A histidine, the only one in the target sequence, sits on a loop beside the helices that form most of this binding site. The target is a helix-turn-helix transcriptional regulator from Erysipelothrix, possibly just one domain of it, and the binder is a 121-residue nanobody.

Target sequence: MELKPLLSVVSDYVNDEIDRNNYTQRQFAKISGISQSTLVKIVSHDEKAGINSRSIDTLLKNTNTSLTELFEKYGEYK

Starting nanobody: QVQLVETGGGSVQAGDSLTLSCAASERTLRIYRAGWYRQVPGKEREPVAALYYDSGYTNYADSVEGRFTISRDNAKNTMYLRMSSLKPEDTAVYYCAALISDPDGDLQIYWGQGTQVTVSS

Backbone model:
Amino acid sequence: MELKPLLSVVSDYVNDEIDRNNYTQRQFAKISGISQSTLVKIVSHDEKAGINSRSIDTLLKNTNTSLTELFEKYGEYK
Amino acid sequence: QVQLVETGGGSVQAGDSLTLSCAASERTLRIYRAGWYRQVPGKEREPVAALYYDSGYTNYADSVEGRFTISRDNAKNTMYLRMSSLKPEDTAVYYCAALISDPDGDLQIYWGQGTQVTVSS
């Protein structure tokens, strides 16, 4: 079993939330509390992008989830 | 203004193959991610496959892994879902979706109209 990198897991989560709710980038930035520029890096699934842990913490808090929950759902390669 | 048009749906027998196509109406679009979703009446739309344009990363739902392949043809501004070894459980309306820059530069998801795939046993 191979686990995905943290950014890949977060990217899958964010993209699922956008798709399920038809959010624009601007709308989700407001909900999540992260900047639009950071959000673009996440939605692009760019594993090499520099995203600080503070932004990830803010996202998880504002969308009421945890790394544990995210890795349970998105943590394995498919 | 931006329209996604699915084609290739239809009725087939279990074990058959089918390829869906999704064409975008505008050639100059900057697409960041494209994918396929499916929906059975009374259930939520579920993801099937996604392709991220910059990284080339793909992922698939567990139920289709190894049977379905997403691909693209940038010259035609078209994305494909090649479905093999189809099962009755794959019966659904299939939607393509793409994350694209709108005219104001904001990224937004656009959806196709859906195409029916029916797999008989």

Residues are numbered sequentially along each chain, not by an antibody scheme. Every structure and outcome here comes from computational prediction, and none has been confirmed by experiment. Each variant is made from the baseline, the best design so far, and compared with it.

Is the predicted effect of I109F on affinity positive, negative, or null? Negative. Ile109, in the binder's CDR3 loop, rests against the target's Asn22. With phenylalanine there, no reliable binding pose emerges. The larger, rigid ring may fit these surroundings poorly, and the starting design remains the baseline.

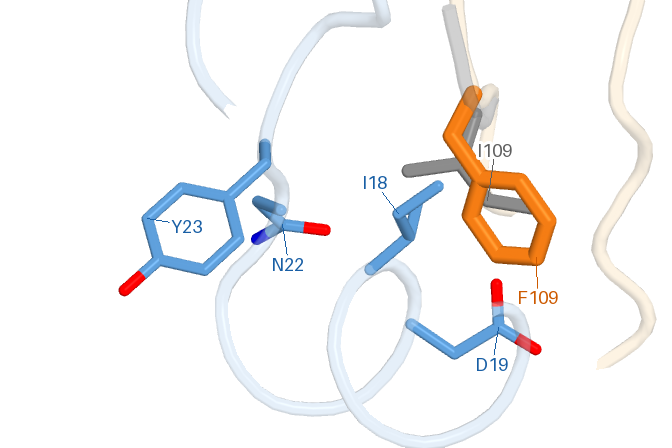
I109F is overlaid on the earlier pose, with the old side chain in gray, the new one in orange, and target residues Ile18, Asp19, Asn22 and Tyr23 in blue. Dashes in these pictures mark polar contacts in a single prediction; the discussion ignores those that don't recur across predictions.

What is the likely effect of Q108R? A predicted gain in binding. This CDR3 position lies against the target's Thr24 as either glutamine or arginine, so its contacts do not explain the gain. A positive charge may suit a site with several acidic residues, although no new salt bridge appears. Q108R joins the baseline.

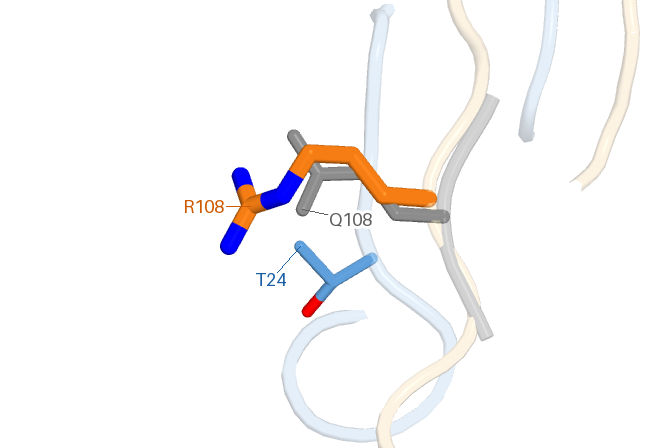
Q108R is shown beside the target's Thr24.

Put plainly, does Y52H/D106N help or harm binding? It is predicted to harm it greatly. Tyr52, in CDR2, hydrogen-bonds to the target's Asn15 and presses against that residue and His45. Asp106, in CDR3, forms a salt bridge with the target's Arg26 and hydrogen-bonds to Thr24 and the backbone of Gln25 and Arg26. The variant cannot be placed with confidence. Histidine shortens the reach of one side chain and asparagine removes the charge of the other, so either could be responsible.

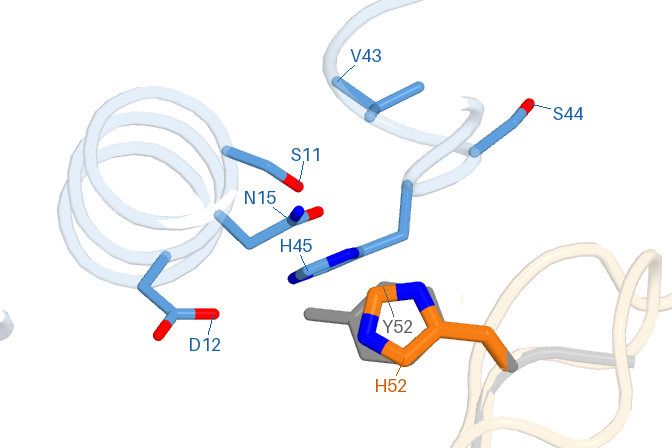
Y52H is overlaid on the earlier pose near target residues Ser11, Asp12, Asn15 and His45.

Would choosing R33S give a better binder than the baseline? No, the prediction is a far worse one. Arg33, in CDR1, lies against the target's Asn15, hydrogen-bonds to it and forms a salt bridge with Asp19. Serine yields no dependable pose, probably because a short, neutral side chain cannot span these two residues on successive turns of a helix.

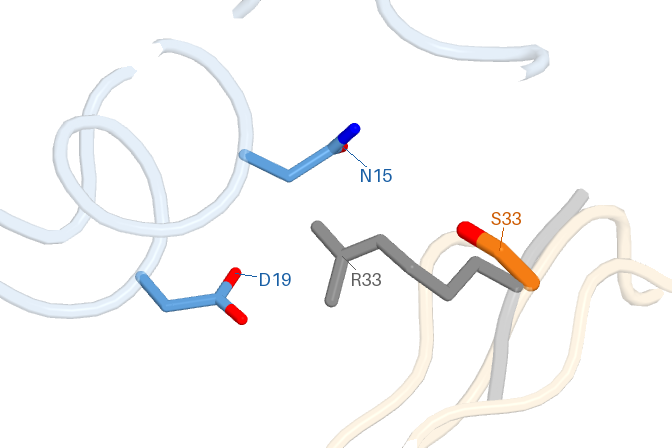
R33S is overlaid on the earlier pose beside the target's Asn15 and Asp19.

Does Y52N/D106Y leave affinity intact? No, predicted affinity drops sharply, and the binding pose becomes uncertain. Asparagine removes the ring that meets the target's Asn15 and His45, while tyrosine puts a bulky, neutral group where a carboxylate pairs with the target's Arg26. Since both positions change together, their shares of the loss cannot be separated.

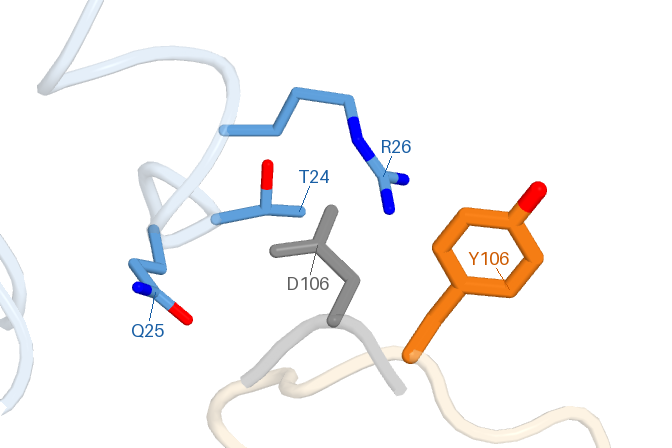
D106Y is overlaid on the earlier pose beside the target's Thr24, Gln25 and Arg26.

Is the nanobody a worse binder than the baseline after Y57I? Yes, it is expected to bind worse. Tyr57, in CDR2, leans on the target's His45. Isoleucine keeps that contact and also reaches Glu47, so touching more residues is no guarantee of improvement. A flat aromatic ring may suit histidine better, and a hydrocarbon offers little to the charged end of a glutamate.

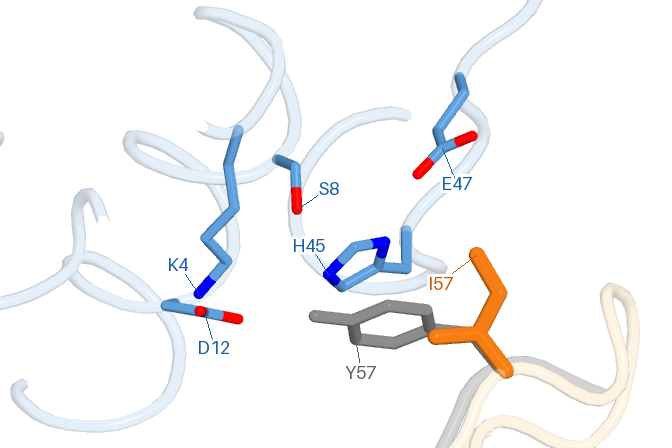
Y57I is shown among target residues Lys4, Ser8, Asp12, His45 and Glu47.

Does N59D have a positive, negative, or null effect on modelled affinity? Negative. Asn59, in CDR2, hydrogen-bonds to the target's Asp12 in the starting design and only grazes it in the baseline. The variant has no trustworthy pose. Aspartate is nearly the same size as asparagine, which makes repulsion between two neighbouring acids a plausible cause.

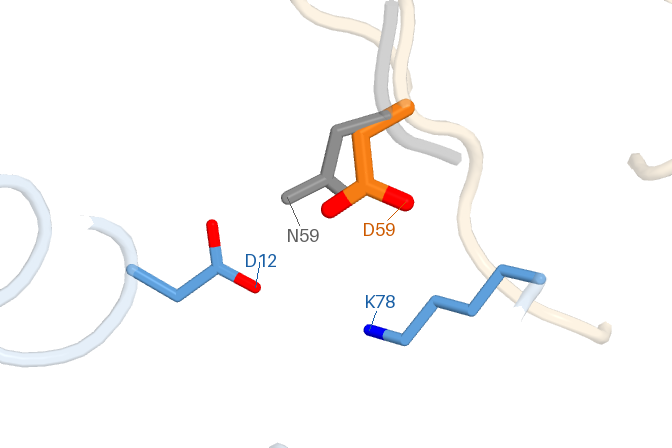
N59D is shown with the target's Asp12 and Lys78.

What is D106Q likely to do? It is predicted to weaken binding. The aspartate's salt bridge and hydrogen bonds along the target's Thr24 to Arg26 give way to an uncertain pose. This mutation isolates binder position 106. Glutamine can still form hydrogen bonds, so the loss suggests that negative charge, short length or both matter here.

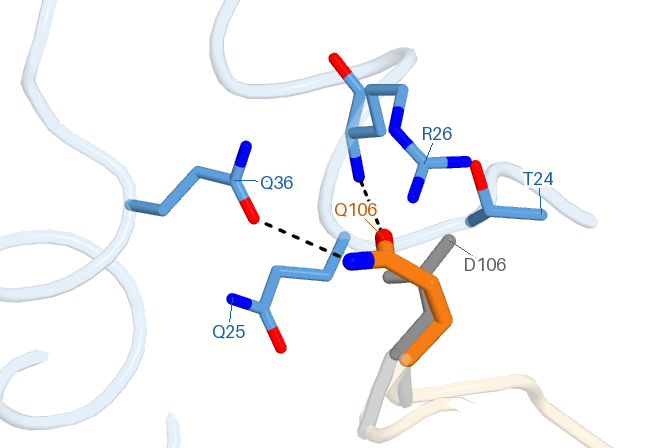
D106Q is shown with target residues Thr24, Gln25, Arg26 and Gln36.

Does R33K help binding or harm it? It does severe harm in the prediction. Lysine keeps the positive charge that faces the target's Asp19, yet no convincing complex results. Charge alone therefore seems insufficient. Arginine's flat guanidinium group reaches farther and donates hydrogen bonds from several nitrogens, which may let it engage the target's Asn15 and Asp19 at once.

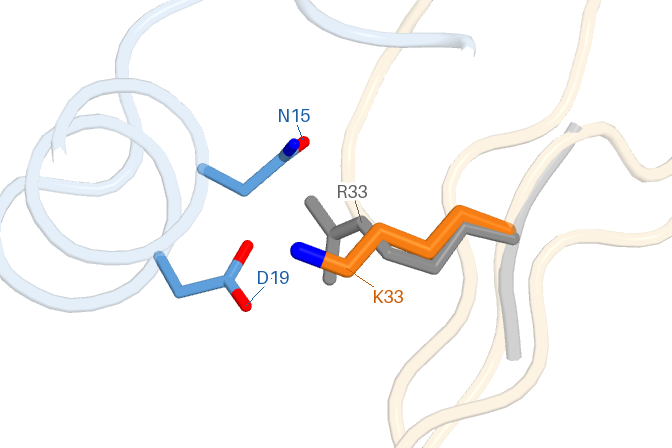
R33K is overlaid on the earlier pose next to the target's Asn15 and Asp19.

Would R33Y deliver a better binder than the present one? No, it is expected to be much worse. Tyrosine offers bulk and a hydroxyl but cannot reproduce the salt bridge to the target's Asp19, and the pose is again unresolved. Taken with serine and lysine, this suggests that the baseline relies on arginine's particular combination of shape and charge.

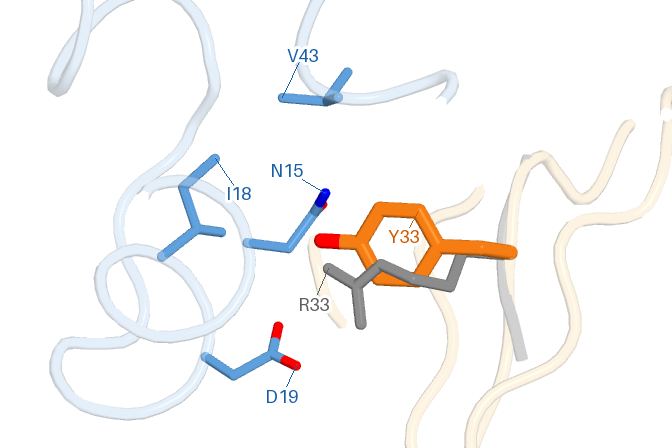
R33Y is overlaid on the earlier pose among target residues Asn15, Ile18, Asp19 and Val43.

Is affinity preserved after G105S/D106S? No, computed affinity falls steeply, and no reliable pose remains. Gly105, in CDR3, only brushes the target's Gln25, but glycine permits backbone shapes that serine disfavors. The neighbouring mutation removes the charge that pairs with the target's Arg26. An altered loop, a missing salt bridge or both could account for the result.

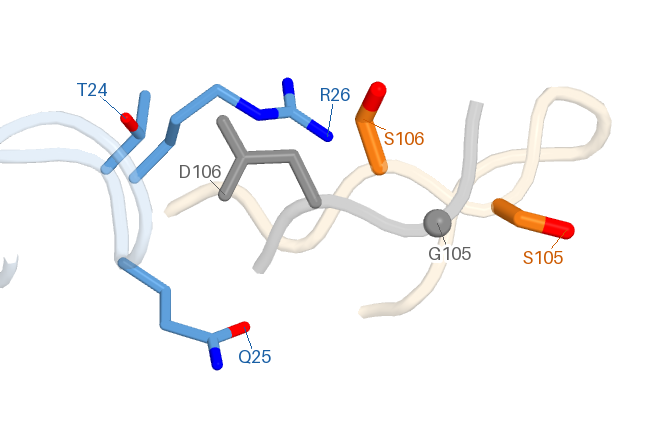
G105S/D106S is overlaid on the earlier pose beside the target's Thr24, Gln25 and Arg26.

Does L107F make a worse binder than the baseline? No, it is predicted to bind far better. Leu107, in CDR3, touches the target's Gln25, and their backbones share a hydrogen bond. Phenylalanine keeps both interactions, adds another hydrogen bond from its backbone to Gln25, and reaches the target's Ile18, Leu39, Val40 and Val43. The ring probably earns the gain by covering a hydrophobic patch that leucine leaves unfilled.

Elsewhere, the binder's Tyr32 now meets the target's Val40, and its Arg33 bonds to the backbone of Asn15. The binder gives up the salt bridge from its Asp62 to Lys78 and the hydrogen bond from its Asp106 to Thr24. L107F joins Q108R in the baseline.

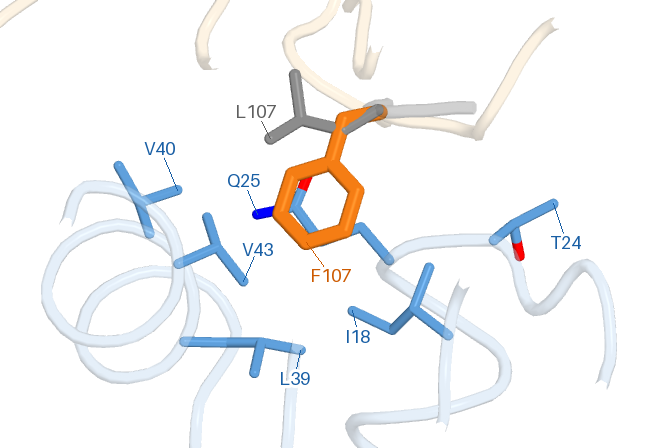
L107F is shown among target residues Ile18, Gln25, Leu39, Val40 and Val43.

Is the computed effect of D106L positive, negative, or null? Strongly negative. In the new baseline, Asp106 still pairs with the target's Arg26 and bonds to the backbone of Gln25 and Arg26. Leucine has a similar branched outline but no polar side-chain atoms, and it gives no settled pose. As with glutamine, the loss of the carboxylate is a likely cause.

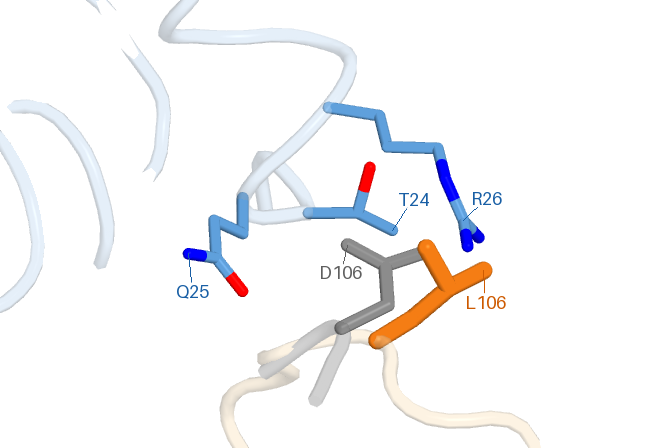
D106L is overlaid on the earlier pose near the target's Thr24, Gln25 and Arg26.

What effect should be expected from A34V? Likely no real change in predicted binding. Although this CDR1 position adjoins the binder's Arg33, neither alanine nor valine makes a consistent contact with the target. The extra bulk appears tolerated, and the baseline keeps alanine.

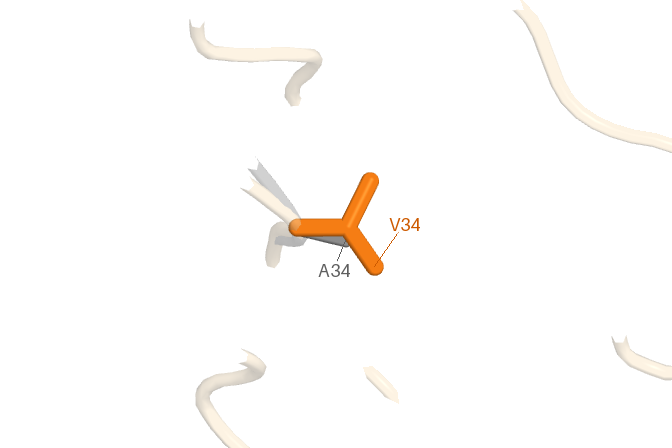
A34V is shown with no target residue close enough to be drawn.

On balance, does D54N/I109Y help or harm binding? It is predicted to help. In CDR2, Asp54 skims the target's Ser44, and asparagine extends that light contact to His45 and Asp46. In CDR3, Ile109 lies against the target's Asp19 and Asn22, whereas tyrosine meets Asn15, Ile18 and Asp19 and hydrogen-bonds to Asn15. The binder's Tyr32 also gains contact with Ser44, and its Tyr52 with Ser11. Meanwhile its Arg33 loses both hydrogen bonds to Asn15 and the salt bridge to Asp19.

Tyrosine may take over part of that arginine's role, using a hydroxyl that phenylalanine lacks, although I109F belongs to an earlier baseline. Removing a negative charge near the target's Asp46 may also help. Neither mutation can be credited alone, and both are carried forward.

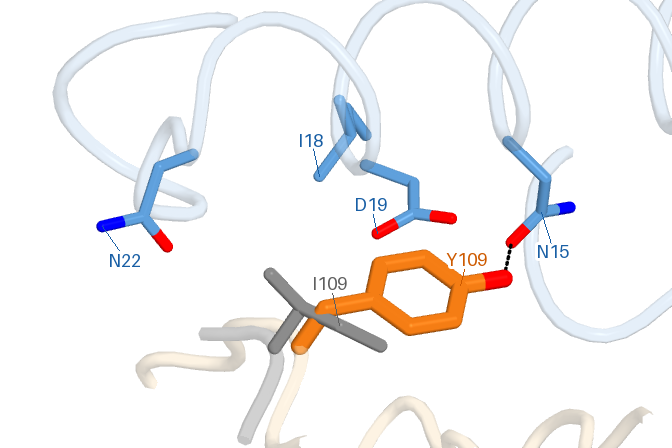
I109Y is shown with target residues Asn15, Ile18, Asp19 and Asn22.

Would adopting Y52L/D104W improve on the baseline? No, the modelled binder is far worse. Tyr52 by now hydrogen-bonds to the target's Ser11, Asp12 and Asn15 and fits against Ser11, Val43 and His45, while Asp104, in CDR3, scarcely reaches the target's Arg26. The variant lacks a credible pose. Leucine cannot supply tyrosine's hydrogen bonds, and tryptophan replaces an acid near an arginine with a large ring, so either may contribute.

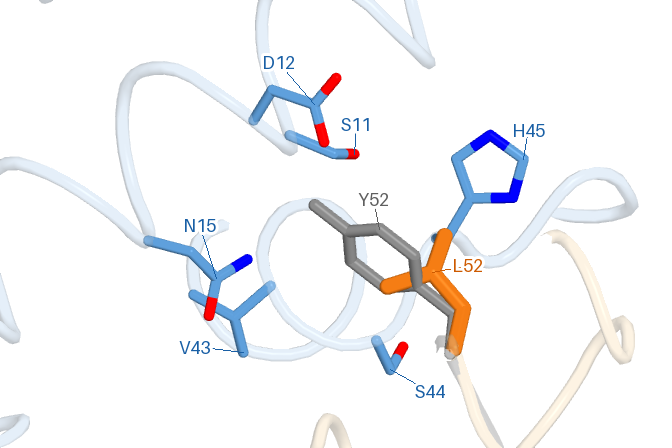
Y52L is overlaid on the earlier pose among target residues Ser11, Asp12, Asn15, Val43 and His45.

The best design overall carries D54N/L107F/Q108R/I109Y. It is predicted to bind far better than the starting nanobody, and its interface is modelled with confidence.

Final sequence: QVQLVETGGGSVQAGDSLTLSCAASERTLRIYRAGWYRQVPGKEREPVAALYYNSGYTNYADSVEGRFTISRDNAKNTMYLRMSSLKPEDTAVYYCAALISDPDGDFRYYWGQGTQVTVSS

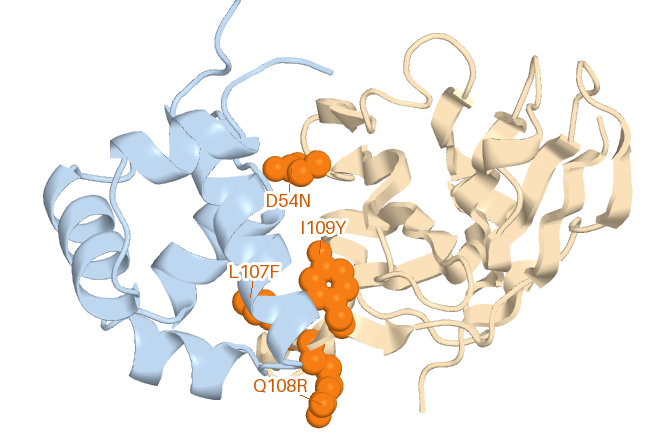
The whole final complex is shown with the target in pale blue, the binder in pale orange, and the side chains that differ from the start as orange spheres.

Against this target, the predictions favor a CDR3 that places an acid next to an aromatic ring: Asp106 for the target's Arg26 and adjacent backbone, and Phe107 for its hydrophobic patch of Ile18, Leu39, Val40 and Val43. They also favor arginine at binder position 108, which in the final design hydrogen-bonds to the target's Asn22, and the binder's Tyr109 together with Asn54.

In CDR2, the preferred designs keep Tyr52 and Tyr57, which offer rings and hydrogen bonds to the surface around the target's Asp12 and His45, though Tyr52 is only ever replaced alongside another residue. Arginine is the favored choice at binder position 33, with the caveat that all its replacements precede the loss of its salt bridge. The predictions argue against removing the carboxylate at binder position 106, placing an acid at 59 opposite the target's Asp12, trading the ring at 57 for a branched hydrocarbon, and assuming that lysine can stand in for arginine.